Student: The target is an antitoxin Xre/MbcA/ParS-like toxin-binding domain-containing protein from Micrococcaceae. Its site is mostly helical, mixing hydrophobic patches with several arginines.

Target sequence: MRMDFRAVWGDAWNMKTLNHSAVYVETTRANIHDIVRTLIDAVGAETVGHIAGSTDATAPHRWAHPQGTELDILTKERLRLGYRVWLTLQSLEDPQAAVDWLMAPNRALDEERPMDFIARLHAQQVVSTAETLVTGDATR

Starting minibinder, 67 residues: NSKVPKPRDDDAREILKKRLKKLQALKAQLEKDIAEGLPNAKEKAEKVELLKNLIAEFKHIISDLPN

Co-folded model of the target and the binder:
Amino acid sequence: MRMDFRAVWGDAWNMKTLNHSAVYVETTRANIHDIVRTLIDAVGAETVGHIAGSTDATAPHRWAHPQGTELDILTKERLRLGYRVWLTLQSLEDPQAAVDWLMAPNRALDEERPMDFIARLHAQQVVSTAETLVTGDATR
Amino acid sequence: NSKVPKPRDDDAREILKKRLKKLQALKAQLEKDIAEGLPNAKEKAEKVELLKNLIAEFKHIISDLPN
């Protein structure tokens, strides 16, 4: 079951100032298998694999099941970072814009893709760039 | 709205602290493996660098959460 984070957490979520605590709380509490399913639905299994640092395109479908392969710590943290970025982008009116942003070279990230920064666990840079996009779009 | 529990900052803080301890333990184990000359030292060193950055990020996040 997919939930619109803003609809579910409306009173704890302030997009005008972007409440970092609310995003971290949700990302921290979310079940890793639900995170994987949400990301597969949003960006596709191949992209989820890339974000998680995997060359095995079938691995994300296995991660989506609680009885499946145990995820190592770094894989879990890459997936959690991807989810944090995804939640940050949810204030964009067009979900496809969020997907396109993850996959396109970005000038603020030295012409590299945000998904590549997620895979490298460069959390501060990729999250800050996502926040700038969201707050700039809201003000423009 | 009333059907979904609100996140609790204390619970998230404690979860993050537990994960931080696991990250620190993994880093220490990899450093020990490298020092003992066990296989895959280059791959382990790369993981140590990632873990160093993650540990710093987790400490920062934990300090920013409300008490």
């Amino acid at each position: 079951m997919r939930m619109d984070f803003r609809a579910v957490w409306g009173d704890a979520w302030n997009m005008k100032t972007l409440n970092h605590s609310a995003v971290y709380v949700e990302t921290t509490r979310a079940n890793i298998h639900d995170i994987v399913r949400t990301l597969i639905d949003a960006v596709g299994a191949e992209t989820v694999g890339h974000i998680a640092g995997s060359t095995d395109a079938t691995a994300p479908h296995r991660w989506a099941h609680p009885q499946g392969t145990e995820l190592d710590i770094l894989t879990k943290e890459r997936l959690r970072l991807g989810y944090r970025v995804w939640l940050t982008l949810q204030s964009l009116e067009d979900p496809q814009a969020a997907v396109d942003w993850l996959m396109a070279p970005n000038r603020a990230l030295d012409e590299e893709r945000p998904m590549d920064f997620i895979a490298r666990l460069h959390a501060q840079q990729v999250v800050s760039t996502a926040e700038t996009l969201v707050t700039g779009d809201a003000t423009r | 709205n009333s059907k979904v529990p609100k996140p609790r900052d204390d619970d998230a803080r404690e979860i993050l602290k537990k994960r931080l301890k696991k990250l620190q333990a993994l880093k220490a184990q990899l450093e020990k493996d490298i020092a003992e000359g066990l296989p895959n030292a280059k791959e382990k060193a790369e993981k140590v660098e990632l873990l160093k950055n993650l540990i710093a990020e987790f400490k920062h996040i934990i300090s920013d959460l409300p008490n």

Tutor: Every structure and outcome here is computed, not measured, with each effect based on a model's assessment of the predicted interface. Each step edits the template, meaning the best binder so far.

Student: The first step is L50A with E57D, in binder helix 2. L50 rests against target R120 and L121, while E57 salt-bridges target R84 and touches A123. Does the pair improve binding, or is it a liability?

Tutor: It improves predicted binding and becomes the template. A50 retains only target L121; D57 keeps both partners and adds Q124. The shorter acid may fit better, though neither edit is isolated.

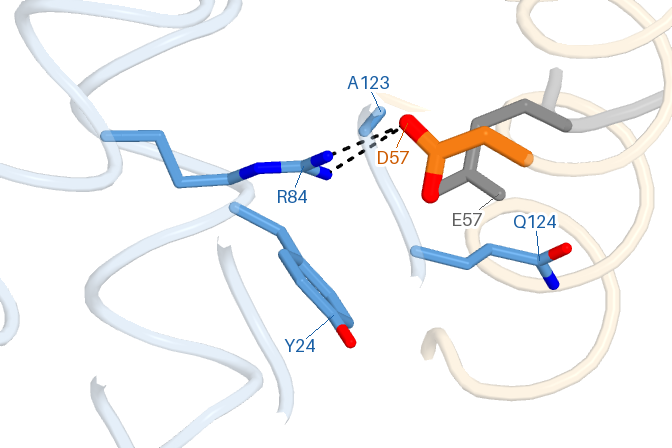
E57D beside target R84, A123 and Q124, with the old side chain gray, the new one orange and target residues blue. Only one of the repeated predictions is pictured each time, with dashes for its possible hydrogen bonds; the text counts only contacts that most of the models share.

Student: In binder helix 1, R19 hydrogen-bonds to the target's T28 backbone and lies against R80, despite their like charges. What's the verdict on R19N?

Tutor: Unfavourable, with weaker predicted binding. N19 has no stable partner. Binder D64 gains a hydrogen bond to target Y24, but contacts with L121 and Q124 are lost, suggesting effects beyond the edited position.

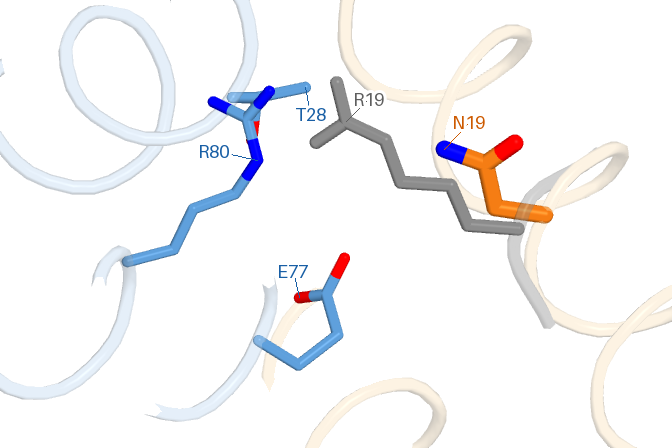
R19N beside target T28, E77 and R80.

Student: Binder R8 grazes target R29, A12 sits against target V25 and T28, and R19 bonds to T28. Is combining R8W, A12E and R19F enhancing, neutral or detrimental?

Tutor: Strongly detrimental to predicted affinity. The model cannot place this binder reliably, so its contacts are unknown. Glutamate may crowd the alanine's snug position, but any of the edits could be responsible.

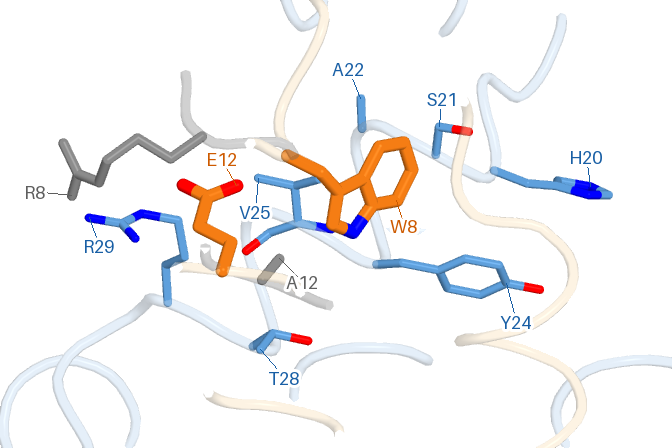
R8W and A12E, laid onto the template's pose, near target V25, T28 and R29.

Student: Binder L26 brushes target I73, and D57 pairs with target R84. Should L26I with D57S be considered a downgrade?

Tutor: Yes, a large predicted downgrade. Binder I26 and K22 settle against target I73, but S57 only skims target R84, A123 and Q124. Losing the salt bridge probably outweighs the added packing.

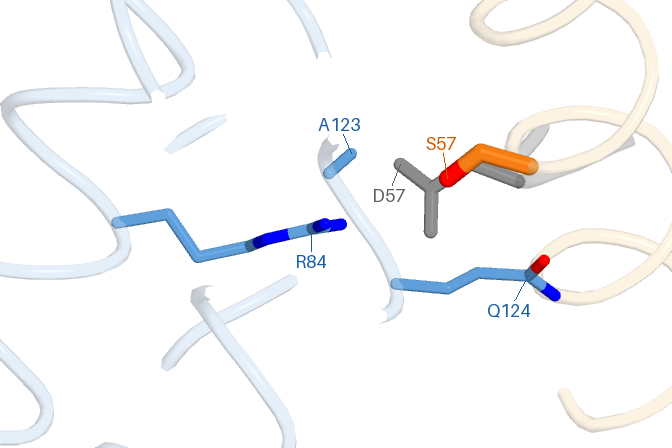
D57S beside target R84, A123 and Q124.

Student: Binder D9 grazes target V25, R19 bonds to target T28, and D64 leans on target Y24. Do D9M, R19D and D64Q together help, or are they a liability?

Tutor: They're a major predicted liability. M9 meets target S21 and V25, while Q64 leaves Y24. D19 salt-bridges target R80 but approaches the negative E77, and binder A12 and A50 lose contacts. Repulsion and lost packing may both contribute.

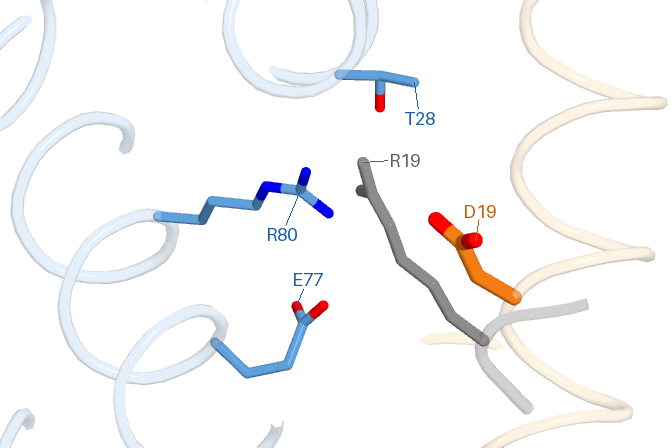
R19D beside target T28, E77 and R80.

Student: Binder D57 engages target R84, A123 and Q124. What's the verdict on D57N alone?

Tutor: Unfavourable: modelled binding weakens. N57 keeps only target A123. Asparagine is about aspartate's size but uncharged, so the salt bridge appears to matter.

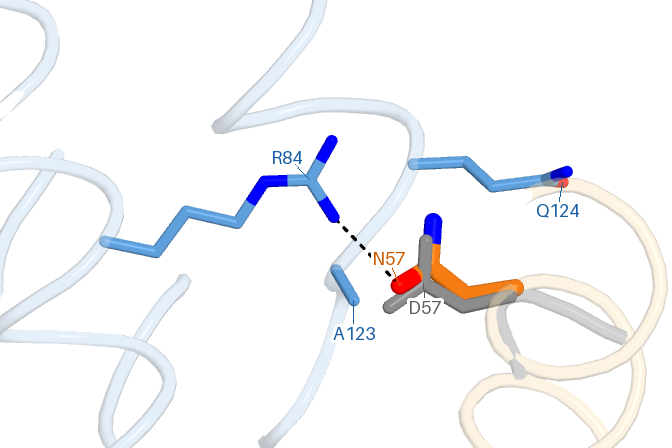
D57N beside target R84, A123 and Q124.

Student: Binder R19 contacts target T28 and R80, and A50 touches target L121. How would you classify R19N with A50L?

Tutor: Neutral for predicted affinity, so the template stays. N19 again lacks a partner, while L50 spans target L74, R120 and L121, and binder N53 also engages the latter two. Since R19N alone ranks worse, leucine seems to compensate.

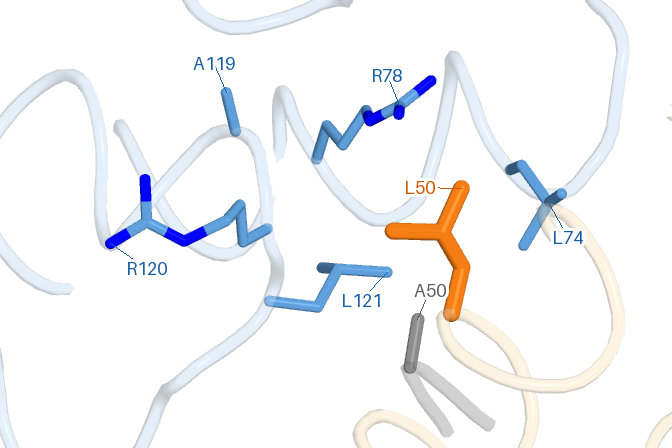
A50L beside target L74, R120 and L121.

Student: L23, in binder helix 1, rests on target I73. Is L23A a downgrade?

Tutor: No, a predicted upgrade, and the new template. A23 makes no lasting contact. Binder A50 shifts from target L121 to L74, and binder N53 bonds to the target's R120 backbone and touches L121, although D57 loses target Q124. Removing bulk may let helix 2 settle differently.

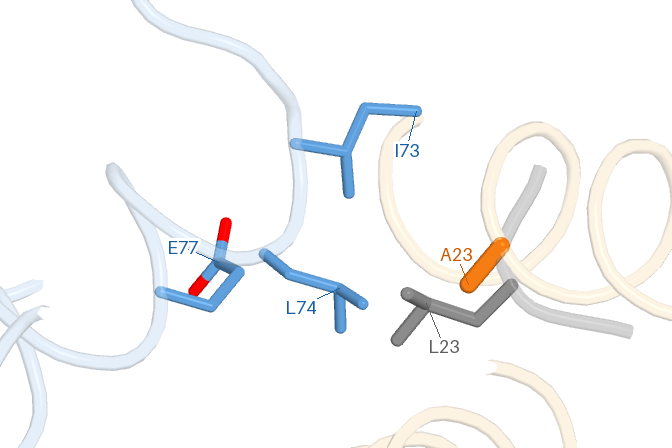
L23A beside target I73, L74 and E77.

Student: Binder R8, D9 and K22 only brush target R29, V25 and I73, respectively. Do R8I, D9V and K22I improve binding, or are they a liability?

Tutor: They improve predicted binding, and all carry forward. I8 lies against target R29, V9 and I22 remain peripheral, and binder V4 now meets target S21, A22 and V25. Added packing and less repulsion near R29 are plausible reasons, but no single edit can take credit.

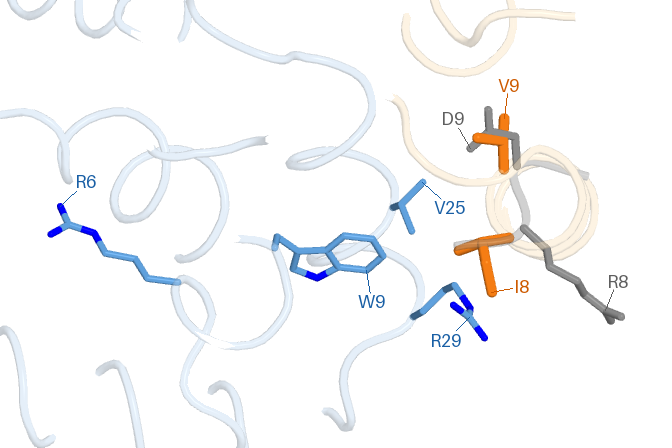
R8I and D9V near target W9, V25 and R29.

Student: Binder L16 sits against target T28. What's the verdict on L16I?

Tutor: Neutral. Predicted binding is essentially unchanged, and the template keeps leucine. I16 makes the same contact, so either shape seems to fit.

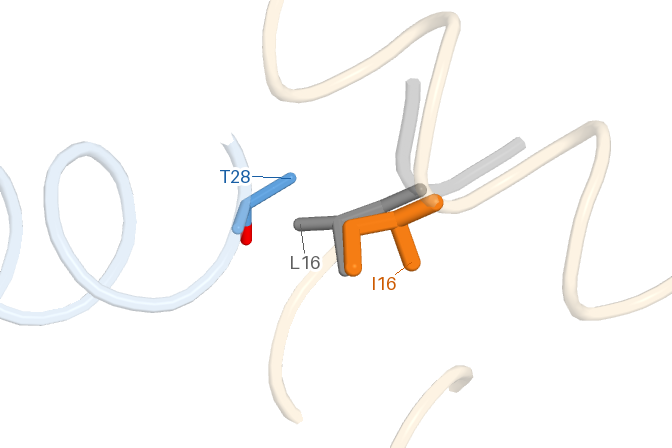
L16I beside target T28.

Student: Binder A50 touches target L74, while N53 engages target R120 and L121. Classify A50S with N53Y: enhancing, neutral or detrimental?

Tutor: Neutral in the model, so neither is kept. S50 takes over the backbone bond to target R120 and the L121 contact, while Y53 meets target H122. The exchange apparently evens out.

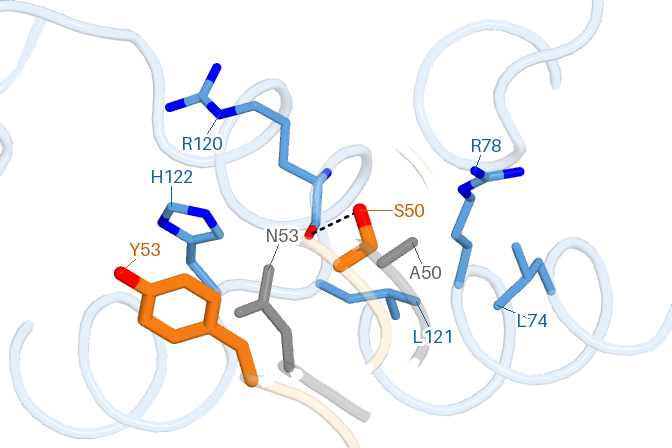
N53Y and A50S near target R120, L121 and H122.

Student: Binder R19 still bonds to target T28 and lies against R80. Should R19A count as a downgrade?

Tutor: No, the prediction is a lateral move, and the template stands. A19 grazes target I73, which binder I22 and L54 now press against. That packing may offset the lost bond, so arginine looks dispensable in this template.

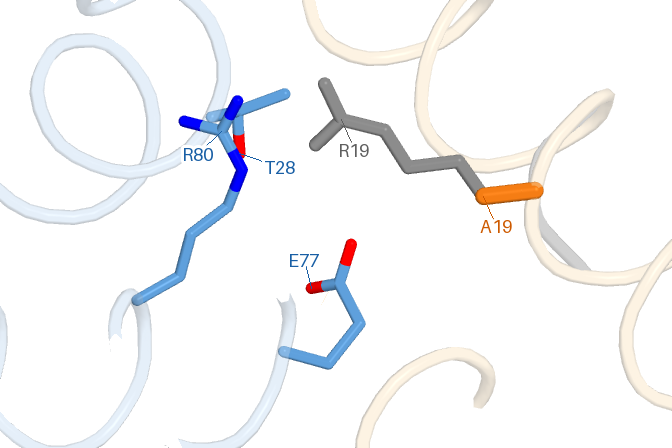
R19A beside target T28, E77 and R80.

Student: Binder N53 contacts target R120 and L121, and H60 rests on target Q124. Does N53W with H60S help binding or hurt it?

Tutor: Neither; it's predicted to be neutral and isn't kept. W53 covers target L121 and H122, hydrogen-bonding to the latter. S60 scarcely reaches target Q124, and binder P66 loses target S21, so gains and losses may cancel.

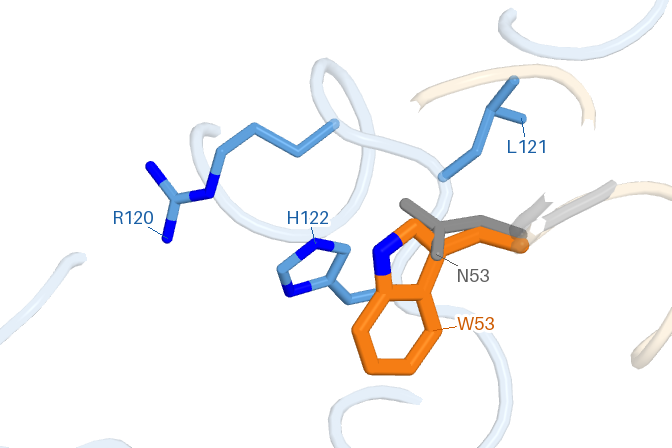
N53W beside target R120, L121 and H122.

Student: Binder I8 touches target R29, A50 touches target L74, and D64 hydrogen-bonds to target H20 and Y24. What's the verdict on I8E, A50L and D64E?

Tutor: Neutral for expected binding, leaving the template unchanged. E8 adds a salt bridge to target R29, and L50 adds target R120 and L121. E64 loses the hydrogen bonds, but whether that offsets the gains is unclear.

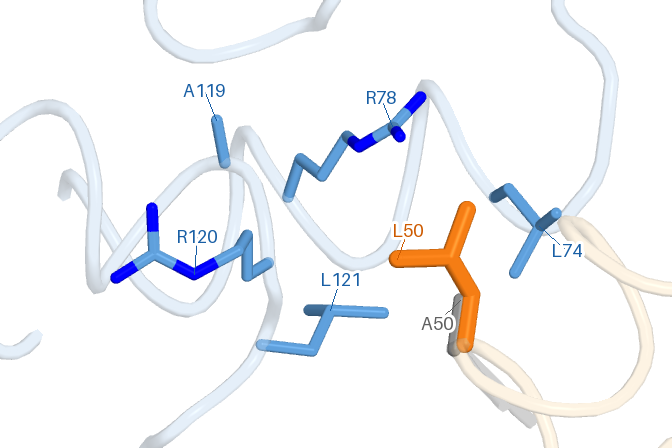
A50L beside target L74, R120 and L121.

Student: S2, in the binder's opening loop, has no regular partner. How would you classify S2K?

Tutor: Neutral for computed affinity, and not carried forward. K2 makes a backbone hydrogen bond to target N19, perhaps worth little so near a flexible chain end.

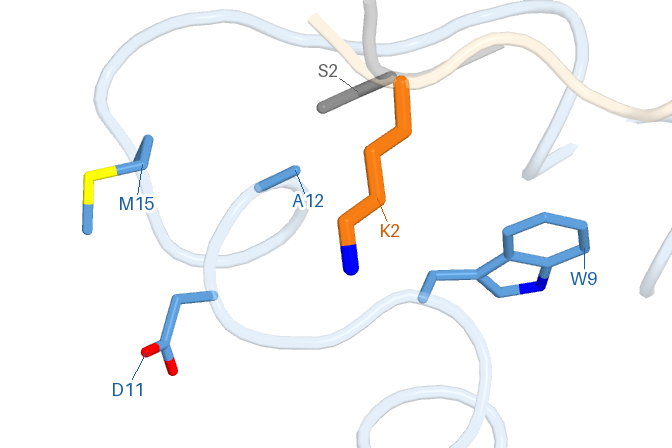
S2K near target W9, D11, A12 and M15.

Student: Binder P7 has no stable contact, while D64 bonds to target H20 and Y24. Is P7E with D64E a downgrade?

Tutor: No, it's predicted to be level with the template, which stays. E7 finds no partner, and E64 still rests on target Y24 without the hydrogen bonds. Those bonds may therefore contribute little.

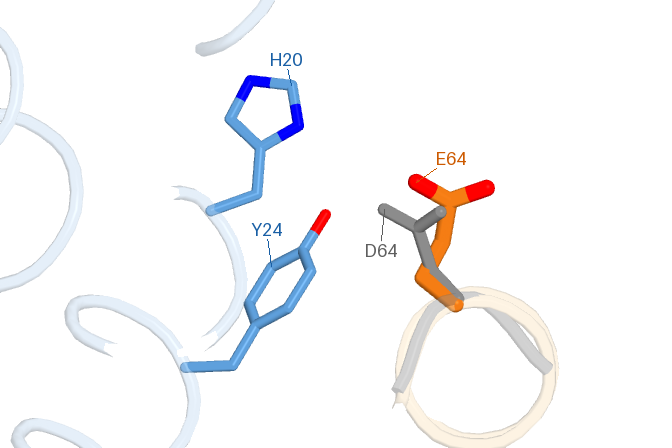
D64E beside target H20 and Y24.

Student: Binder I22 skims target I73. Does I22V improve binding, or is it a liability?

Tutor: Neither; modelled binding is about the same, and isoleucine stays. V22 touches target I73 just as lightly, so the trimmed carbon probably adds little.

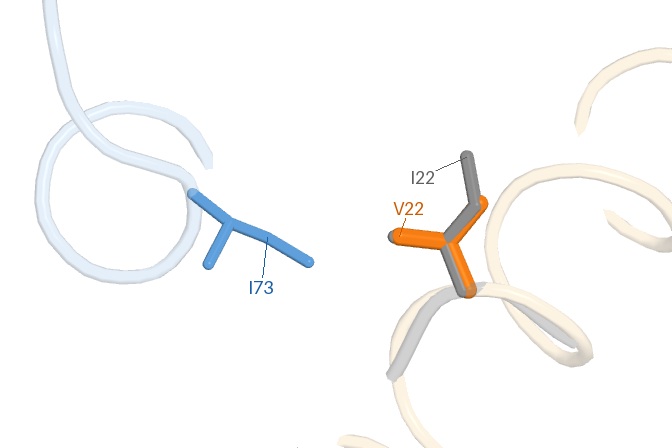
I22V beside target I73.

Student: Which design ranks best overall?

Tutor: The template carrying R8I, D9V, K22I, L23A, L50A and E57D. It ranks far above the start, and its interface is confidently predicted.

Final sequence: NSKVPKPIVDDAREILKKRLKIAQALKAQLEKDIAEGLPNAKEKAEKVEALKNLIADFKHIISDLPN

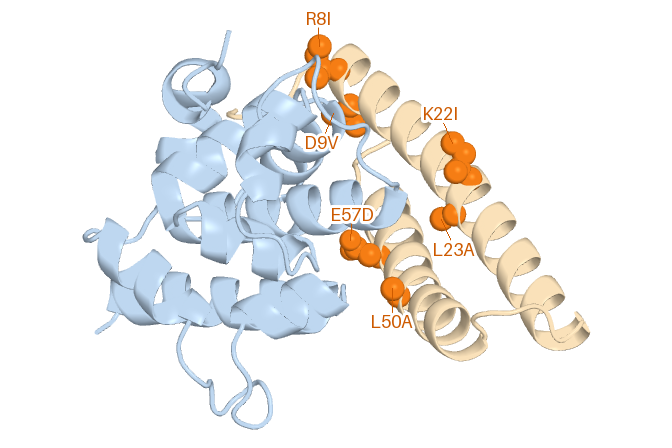
The final complex, with the target pale blue, the binder pale orange and side chains that differ from the start as orange spheres.

Student: What does this target want from a binder?

Tutor: Most clearly, the predictions favour an acid at binder position 57, facing target R84. They also favour compact hydrophobic side chains along the target helix from S21 to R29, supplied by binder V4, I8, A12, I15 and L16, with D11 adding a salt bridge to R29.

On helix 2, binder K47, A50 and L51 cover target L74, L54 and F58 meet target E77, and I61, D64 and L65 surround target Y24, though most of these are never varied. Small alanine is favoured over leucine at binder position 23, while 50 and 53 accept several side chains in combined edits.

The predictions argue against removing the charge at 57 or introducing asparagine alone at 19, although alanine is tolerated there in the final template. Aspartate or phenylalanine at 19, tryptophan at 8 and glutamate at 12 are suspect, but appear only alongside other edits. Extra contacts alone do not ensure better predicted binding.